The target is a DUF1795 domain-containing protein from Megasphaera.

Target sequence: MKKMILAAALAASFITGAAAAETYHTYTDRENRFTLSLPDSFTVVTPLRREVKLAAVRPDGKVCTQISEEPWSDAEKKQGGNRLLNWQKSYLAALAKDAGISRLHHELTVLNGRQCLRISYTCTLPYGNDTLALYVERIIFTDGDKIITVMNSVEEKRKEAALPLFDTIAGSFFFY

Starting minibinder sequence: MSEELFLKFKSVNSKKGKEYYIGITKENGKYSYYVENKKGFIIAYKEDIDSLDDLLKLVEKFL

This is the structural model for those sequences.
């Protein structure tokens, strides 16, 4: 009786505490011309790299969203065909050579009426003297002469709880 | 509020094959830091750190 009640209470607490509690605000970057729904639990930090326009993290660790914008390289501009598909082939080839990458999935899809490339994988990384496994998803758009990436990452062990969060962030991303 | 200090530096330990970029902020008497690895993932973050000593103990893992 007590063990069954405890198990039910723990299951209910786990389900209720993670997904149902998240609230969002609209984050607008007028300079870089994008908006998204950013979880209220995220803190915006100063990006360390120029191409990163937004870096936001949850204090409990490795849940992170980054928005980056980069121009196409001259070589990429000179390639014939579809730039996004050409970029995909090069990126996937680089990932295939990386021993820390597993569970690679990619698809061409549509978000908010814009064609995008969605790539996801597990990445094992050094973390001081230990290792860290991250689930990473990248949603890549093009806008004329630039590549726009939404990157969401989380500890692999927390992936399932983060997927609704990532779907909200990615689904709300809008550039103009 | 205005940022009192922002410091960015690169940490390389060639014996361990490790490369990190570390951002440290001091604002309103409190420290925060975060760490990016060479692949651009933010892998560590903490805010509201009361002292430089506490900050350095946290950052030490990545030096």
């Amino acid at each position: 009786m007590k063990k069954m009640i405890l198990a039910a209470a723990l299951a209910a607490s786990f389900i209720t505490g993670a997904a149902a509690a998240e609230t969002y605000h609209t984050y607008t970057d007028r300079e870089n011309r994008f908006t998204l729904s950013l979880p209220d639990s995220f803190t915006v930090v100063t990006p360390l790299r120029r191409e990163v326009k937004l870096a936001a993290v949850r204090p409990d660790g490795k849940v992170c969203t980054q928005i980056s914008e980069e121009p196409w390289s001259d070589a990429e501009k000179k390639q014939g065909g579809n730039r996004l598909l050409n970029w995909q082939k090069s990126y996937l080839a680089a990932l295939a050579k990386d021993a820390g990458i597993s569970r690679l999935h990619h698809e061409l899809t549509v978000l908010n009426g814009r064609q995008c490339l969605r790539i996801s994988y597990t990445c094992t990384l050094p973390y001081g003297n230990d290792t860290l496994a991250l689930y990473v998803e990248r949603i890549i758009f093009t806008d004329g002469d630039k590549i726009i990436t939404v990157m969401n990452s989380v500890e692999e062990k927390r992936k399932e709880a983060a997927l609704p969060l990532f779907d909200t962030i990615a689904g709300s991303f809008f550039f103009y | 509020m205005s940022e009192e200090l922002f410091l960015k530096f690169k940490s390389v330990n060639s014996k361990k094959g490790k490369e990190y970029y570390i951002g440290i902020t001091k604002e309103n008497g409190k420290y925060s830091y975060y760490v990016e690895n060479k692949k651009g993932f933010i892998i560590a973050y903490k805010e509201d750190i009361d002292s430089l000593d506490d900050l350095l103990k946290l950052v030490e893992k990545f030096l």

All structures and binding effects here are computed rather than measured, so they may be mistaken.

## Mutant 1

The binder mutations Lys8Ile and Ala44Met leave predicted binding unchanged. Ile8 still touches target Leu48 but cannot make the lysine's hydrogen bond to its backbone, and binder Phe6 loses contact with that leucine. Met44 reaches target Tyr127, which alanine only grazes, so gains and losses may cancel. Neither mutation is kept.

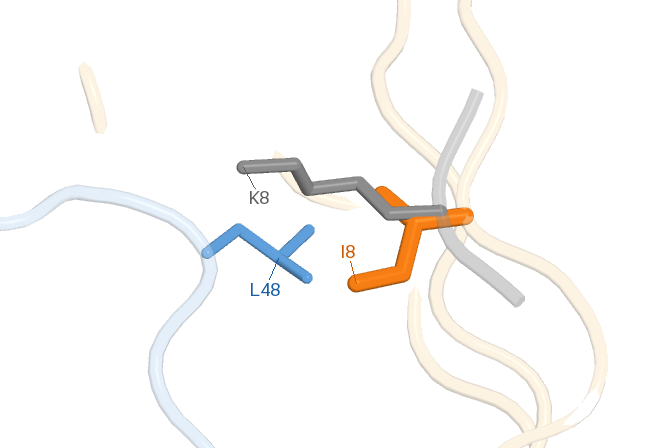
Lys8Ile beside target Leu48, with the old side chain gray, the new one orange and the target's residues blue. In every panel, a dashed line is a polar contact in that particular model; the description keeps to bonds found in a majority of the models.

## Mutant 2

With Tyr21Ile and Lys61Arg, predicted binding is about the same. Ile21 sits more closely against target Leu48. Arg61 trades the lysine's contact with target Gly128 for packing and a hydrogen bond at Tyr127, plus a salt bridge to Asp130. The added contacts bring no clear benefit, and the starting design stays.

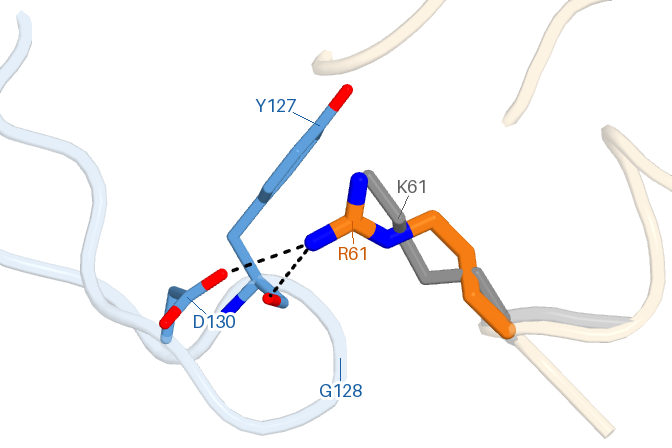
Lys61Arg with target Tyr127, Gly128 and Asp130.

## Mutant 3

Phe6Leu and Tyr45Gln make predicted binding much weaker, and the binder cannot be placed reliably. In the starting design, Phe6 rests on target Thr46 and Leu48, while Tyr45 covers target Thr43, Val45, Val57 and Pro59. Polar glutamine probably suits this largely nonpolar patch poorly, though Leu6 may contribute. Both are discarded.

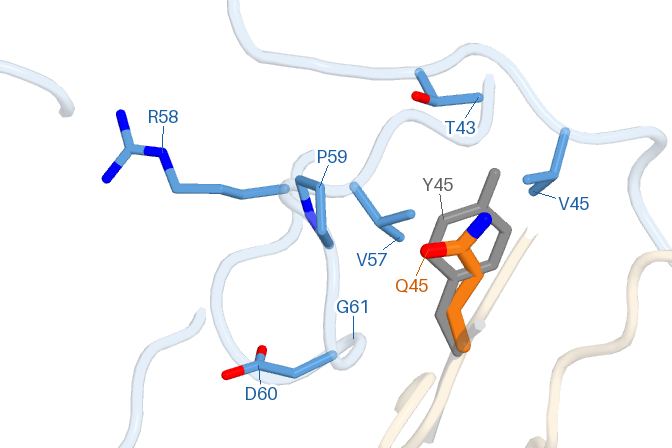
Tyr45Gln with target Thr43, Val45, Val57 and Pro59.

## Mutant 4

Combining Phe6Ile, Glu36Val and Ile43Val has little effect on predicted binding. Ile6 makes no lasting contact, Val36 forfeits the salt bridge to target Arg49, and Val43 keeps target Leu132 but loses Tyr127. Several hydrogen bonds also disappear. Binder Tyr21 settles against target Leu48 and Arg49, perhaps compensating. The mutant is not retained.

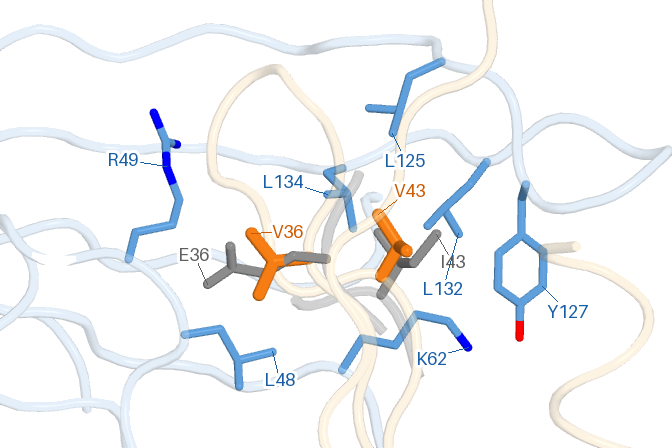
Ile43Val and Glu36Val with target Leu48, Arg49, Tyr127 and Leu132.

## Mutant 5

The Tyr20Phe and Tyr34Trp mutant is inferior by the score and has no dependable modelled position. Phenylalanine lacks the hydroxyl that lets Tyr20 bond to the backbone of target Gly128. Tryptophan may be too bulky where Tyr34 touches target Val45 and Leu48 and bonds to the Thr46 and Leu48 backbone. Either could be responsible, and both are dropped.

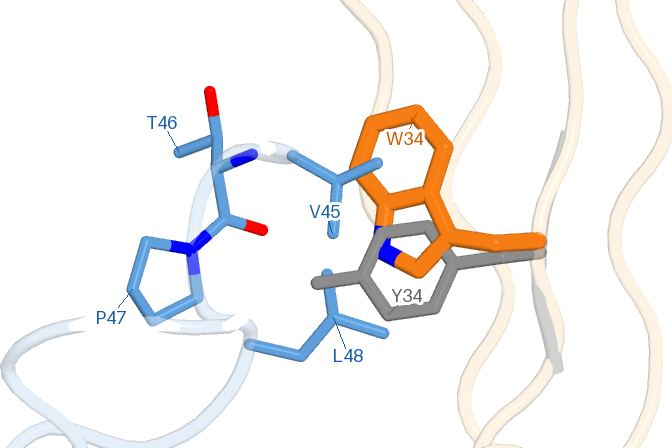
Tyr34Trp with target Val45, Thr46 and Leu48.

## Mutant 6

Predicted binding is stronger with Tyr21Gln and Tyr34His. Gln21 lies against target Leu48, which Tyr21 scarcely reaches. His34 preserves the packing on target Val45 and Leu48 and the hydrogen bond to Thr46, but loses the bond to Leu48. Smaller polar side chains may fit better around this target loop, although their separate effects are unknown. This becomes the best design so far.

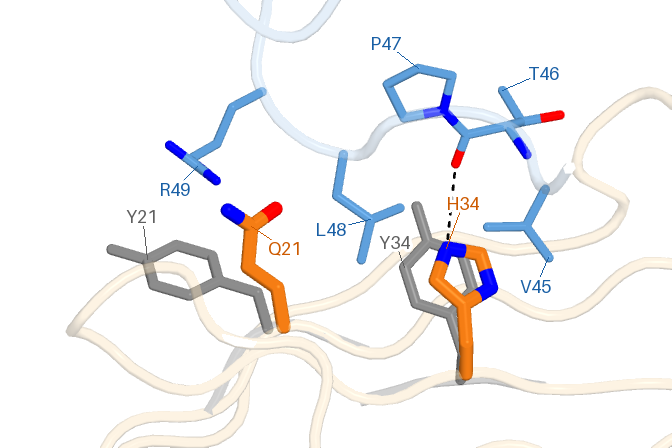
Tyr34His and Tyr21Gln with target Val45, Thr46 and Leu48.

## Mutant 7

Adding Ser2Glu and Tyr45Phe improves predicted binding. Position 2 has no persistent target contact with either residue. Phe45 covers the same patch as tyrosine, and binder Glu47 gains a hydrogen bond to target Thr43. Together with mutant 3, this suggests that the patch favors a nonpolar ring and needs no hydroxyl. Both mutations are carried forward.

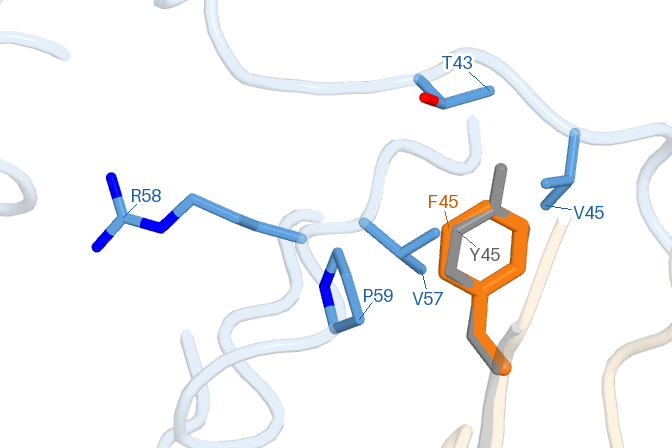
Tyr45Phe with target Thr43, Val45, Val57 and Pro59.

## Mutant 8

Tyr20Pro and Phe62Leu sharply reduce predicted binding. Tyr20, by now only brushing target Pro126 to Gly128, gives way to a residue with no stable contact. Leu62 loses the phenylalanine's packing on target Tyr127, and binder Lys18 loses its bond to target Gly128. Proline lacks a backbone NH and may also disrupt the binder's second strand. Neither is adopted.

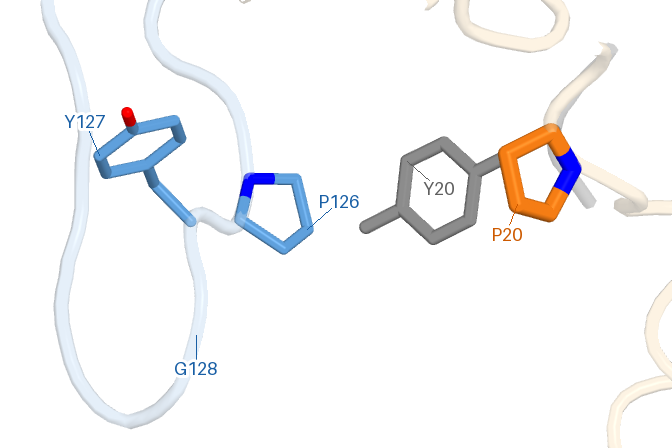
Tyr20Pro with target Pro126, Tyr127 and Gly128.

## Mutant 9

The mutant carrying Lys16Thr, Lys18Ala and Glu47Arg is superior by the score. Thr16 lightly touches target Gly128 and Asn129, where lysine has no regular contact. Ala18 exchanges a hydrogen bond to Gly128 for packing on target Pro126, and Arg47 maintains the bond to target Thr43. Binder Lys39 also gains contact with target Cys123. Shorter side chains may let the surfaces nest more closely, but no mutation is tested alone. All three join the best design so far.

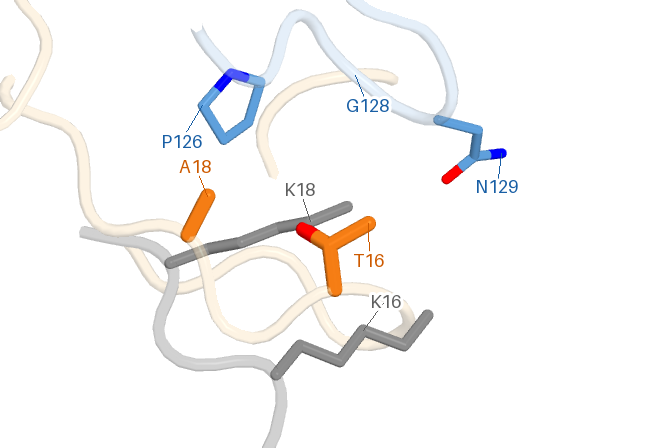
Lys18Ala and Lys16Thr with target Pro126, Gly128 and Asn129.

## Mutant 10

Predicted binding is essentially unchanged by Glu3Leu, Phe6Trp and Phe41Leu. Position 3 remains without a lasting contact, while Trp6 adds target Leu48 to its contact with Thr46. Leu41 keeps target Leu134, Val136 and Met151 but no longer reaches Tyr121, Cys123 or Leu125. This hydrophobic pocket seems to tolerate a smaller occupant, unless Trp6 masks a loss. None is kept.

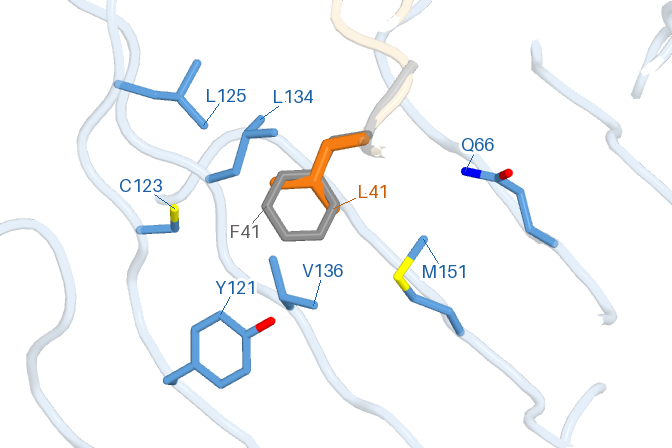
Phe41Leu with target Tyr121, Cys123, Leu125, Leu134, Val136 and Met151.

## Mutant 11

Glu3Leu paired with Lys38Glu makes no appreciable difference to predicted binding. Neither position holds a steady contact with the target before or after, which probably explains why even a charge reversal is tolerated. The best design so far stands.

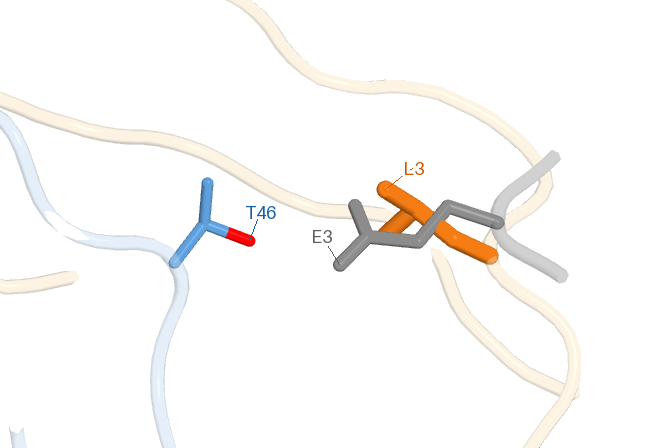
Glu3Leu and target Thr46.

## Mutant 12

With Gln21Lys and Asn37Arg, predicted binding is far weaker, and no reliable arrangement of the complex emerges. The replaced Gln21 packs against target Leu48 and by now bonds to its backbone, while Asn37 just touches target Leu125. New positive charges may be repelled by target Arg49, or arginine may simply be too large. Both are rejected.

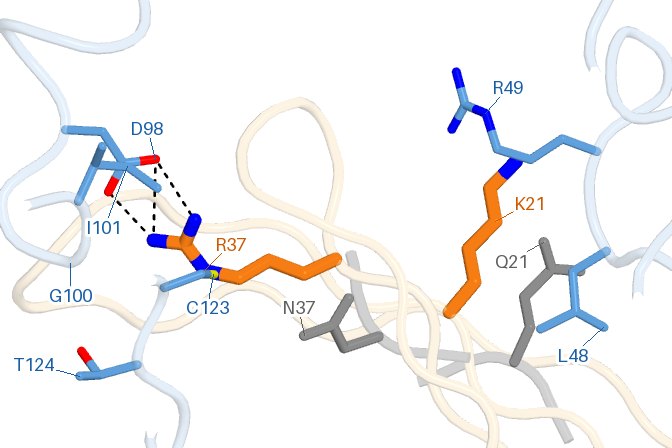
Asn37Arg and Gln21Lys with target Leu48, Arg49, Asp98 and Cys123.

## Mutant 13

Gln21Ile with Asn37Trp also greatly reduces predicted binding. Ile21 touches target Leu48 and Arg49 but sacrifices the glutamine's hydrogen bond. Trp37 spreads over target Cys123 to Leu125, while binder Lys39 loses target Cys123 and binder Gly40 loses its bond to target Arg49. Since Ile21 is tolerated in mutant 2, albeit in an earlier design, crowding by tryptophan is the likelier cause. The pair is discarded.

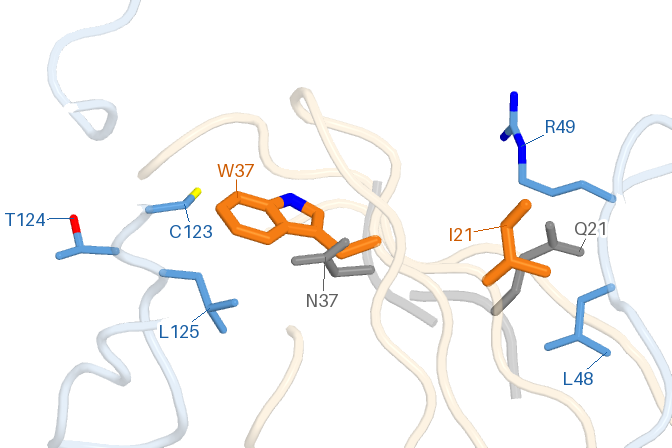
Gln21Ile and Asn37Trp with target Leu48, Arg49, Cys123, Thr124 and Leu125.

## Mutant 14

For Glu36Val and Asn37Ser, predicted binding holds level. Val36 retains target Leu48 but gives up the salt bridge to Arg49. That arginine also loses binder Gly40, yet finds new hydrogen bonds with binder Gln21 and the backbone of Ser37 and Lys38. Its flexibility may make these partners interchangeable. Neither mutation is carried forward.

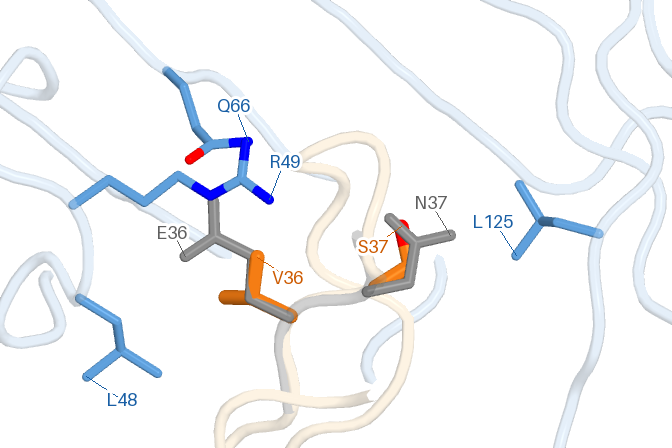
Glu36Val and Asn37Ser with target Leu48, Arg49 and Leu125.

## Mutant 15

The Ile22Phe and Asn37Leu mutant is markedly inferior by the score. Position 22 still only skims target Leu48, while Leu37 presses on target Leu125. The binder shifts, separating its Phe6 from target Thr46 and its Ala18 from target Pro126. Bulk at position 37 is again a suspect, though Phe22 could disturb the binder's own fold. Both are dropped.

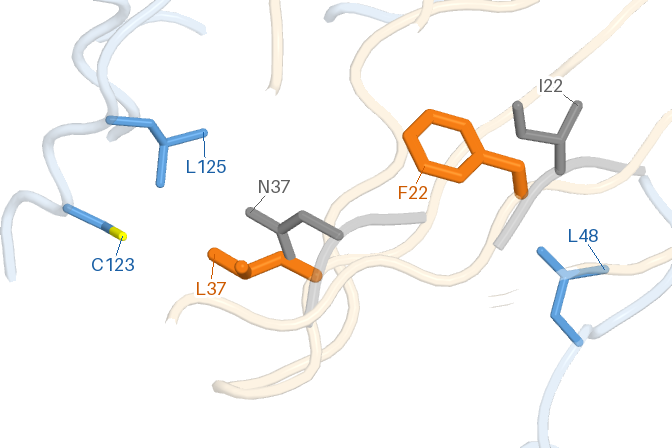
Asn37Leu and Ile22Phe with target Leu48, Cys123 and Leu125.

## Mutant 16

Phe6Met and Gly23Tyr leave predicted binding much as it is. Met6 loses target Thr46, while Tyr23 reaches both Thr46 and Leu48, which glycine only grazes. Binder Lys8 loses its hold on target Leu48, so the new ring appears to replace existing contacts without adding to them. The mutant is not adopted.

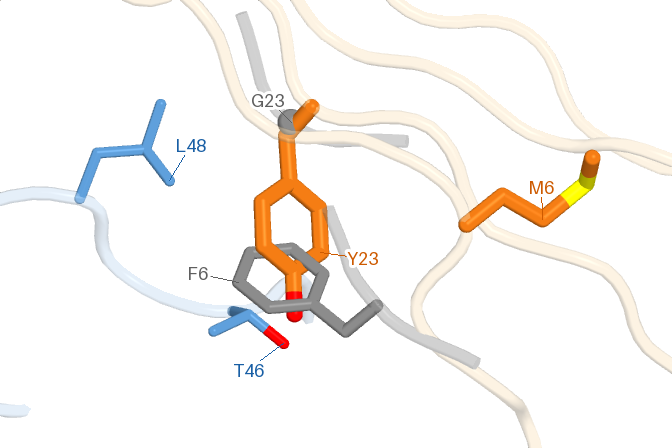
Gly23Tyr and Phe6Met with target Thr46 and Leu48.

## What the target wants from a binder

The best design overall is mutant 9, which accumulates Ser2Glu, Lys16Thr, Lys18Ala, Tyr21Gln, Tyr34His, Tyr45Phe and Glu47Arg. Its predicted binding is much stronger than that of the starting design, and its interface is modelled with confidence.

Final sequence: MEEELFLKFKSVNSKTGAEYQIGITKENGKYSYHVENKKGFIIAFKRDIDSLDDLLKLVEKFL

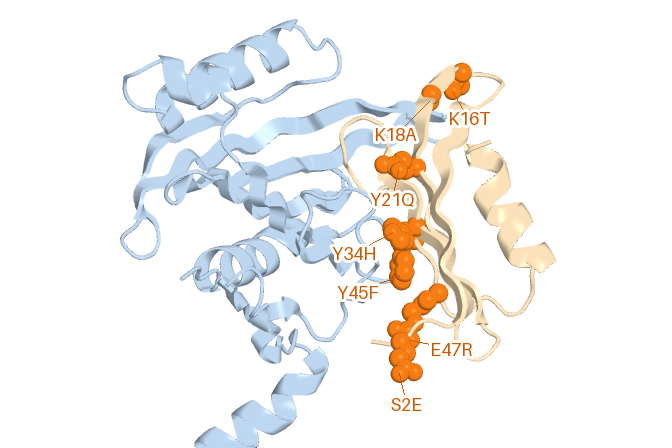
The final complex, with the target pale blue, the binder pale orange and the side chains that differ from the start as orange spheres.

The predictions favor a hydrophobic center. Binder Phe41 fills the pocket around target Leu134, Val136 and Met151, Ile42 meets target Val57, Cys64 and Gln66, and Phe45 covers the patch around target Val45 and Pro59. Binder Ile43 and Phe62 rest on target Tyr127.

Around this center, the predictions favor modestly sized polar residues at binder positions 21 and 34, beside target Leu48, and short ones at 16 and 18, beside the target's Pro126 to Asn129 segment. Binder Lys39 pairs with target Asp98 and binder Glu36 with target Arg49, though the latter salt bridge appears replaceable.

The changes to avoid, each inferred from combined mutations, are a residue larger than asparagine at binder position 37, glutamine at 45 and proline at 20. Lys21, Phe22, Trp34 and Leu62 also warrant caution. Across these mutants, the predictions favor side chains that preserve the overall fit above those that merely add contacts.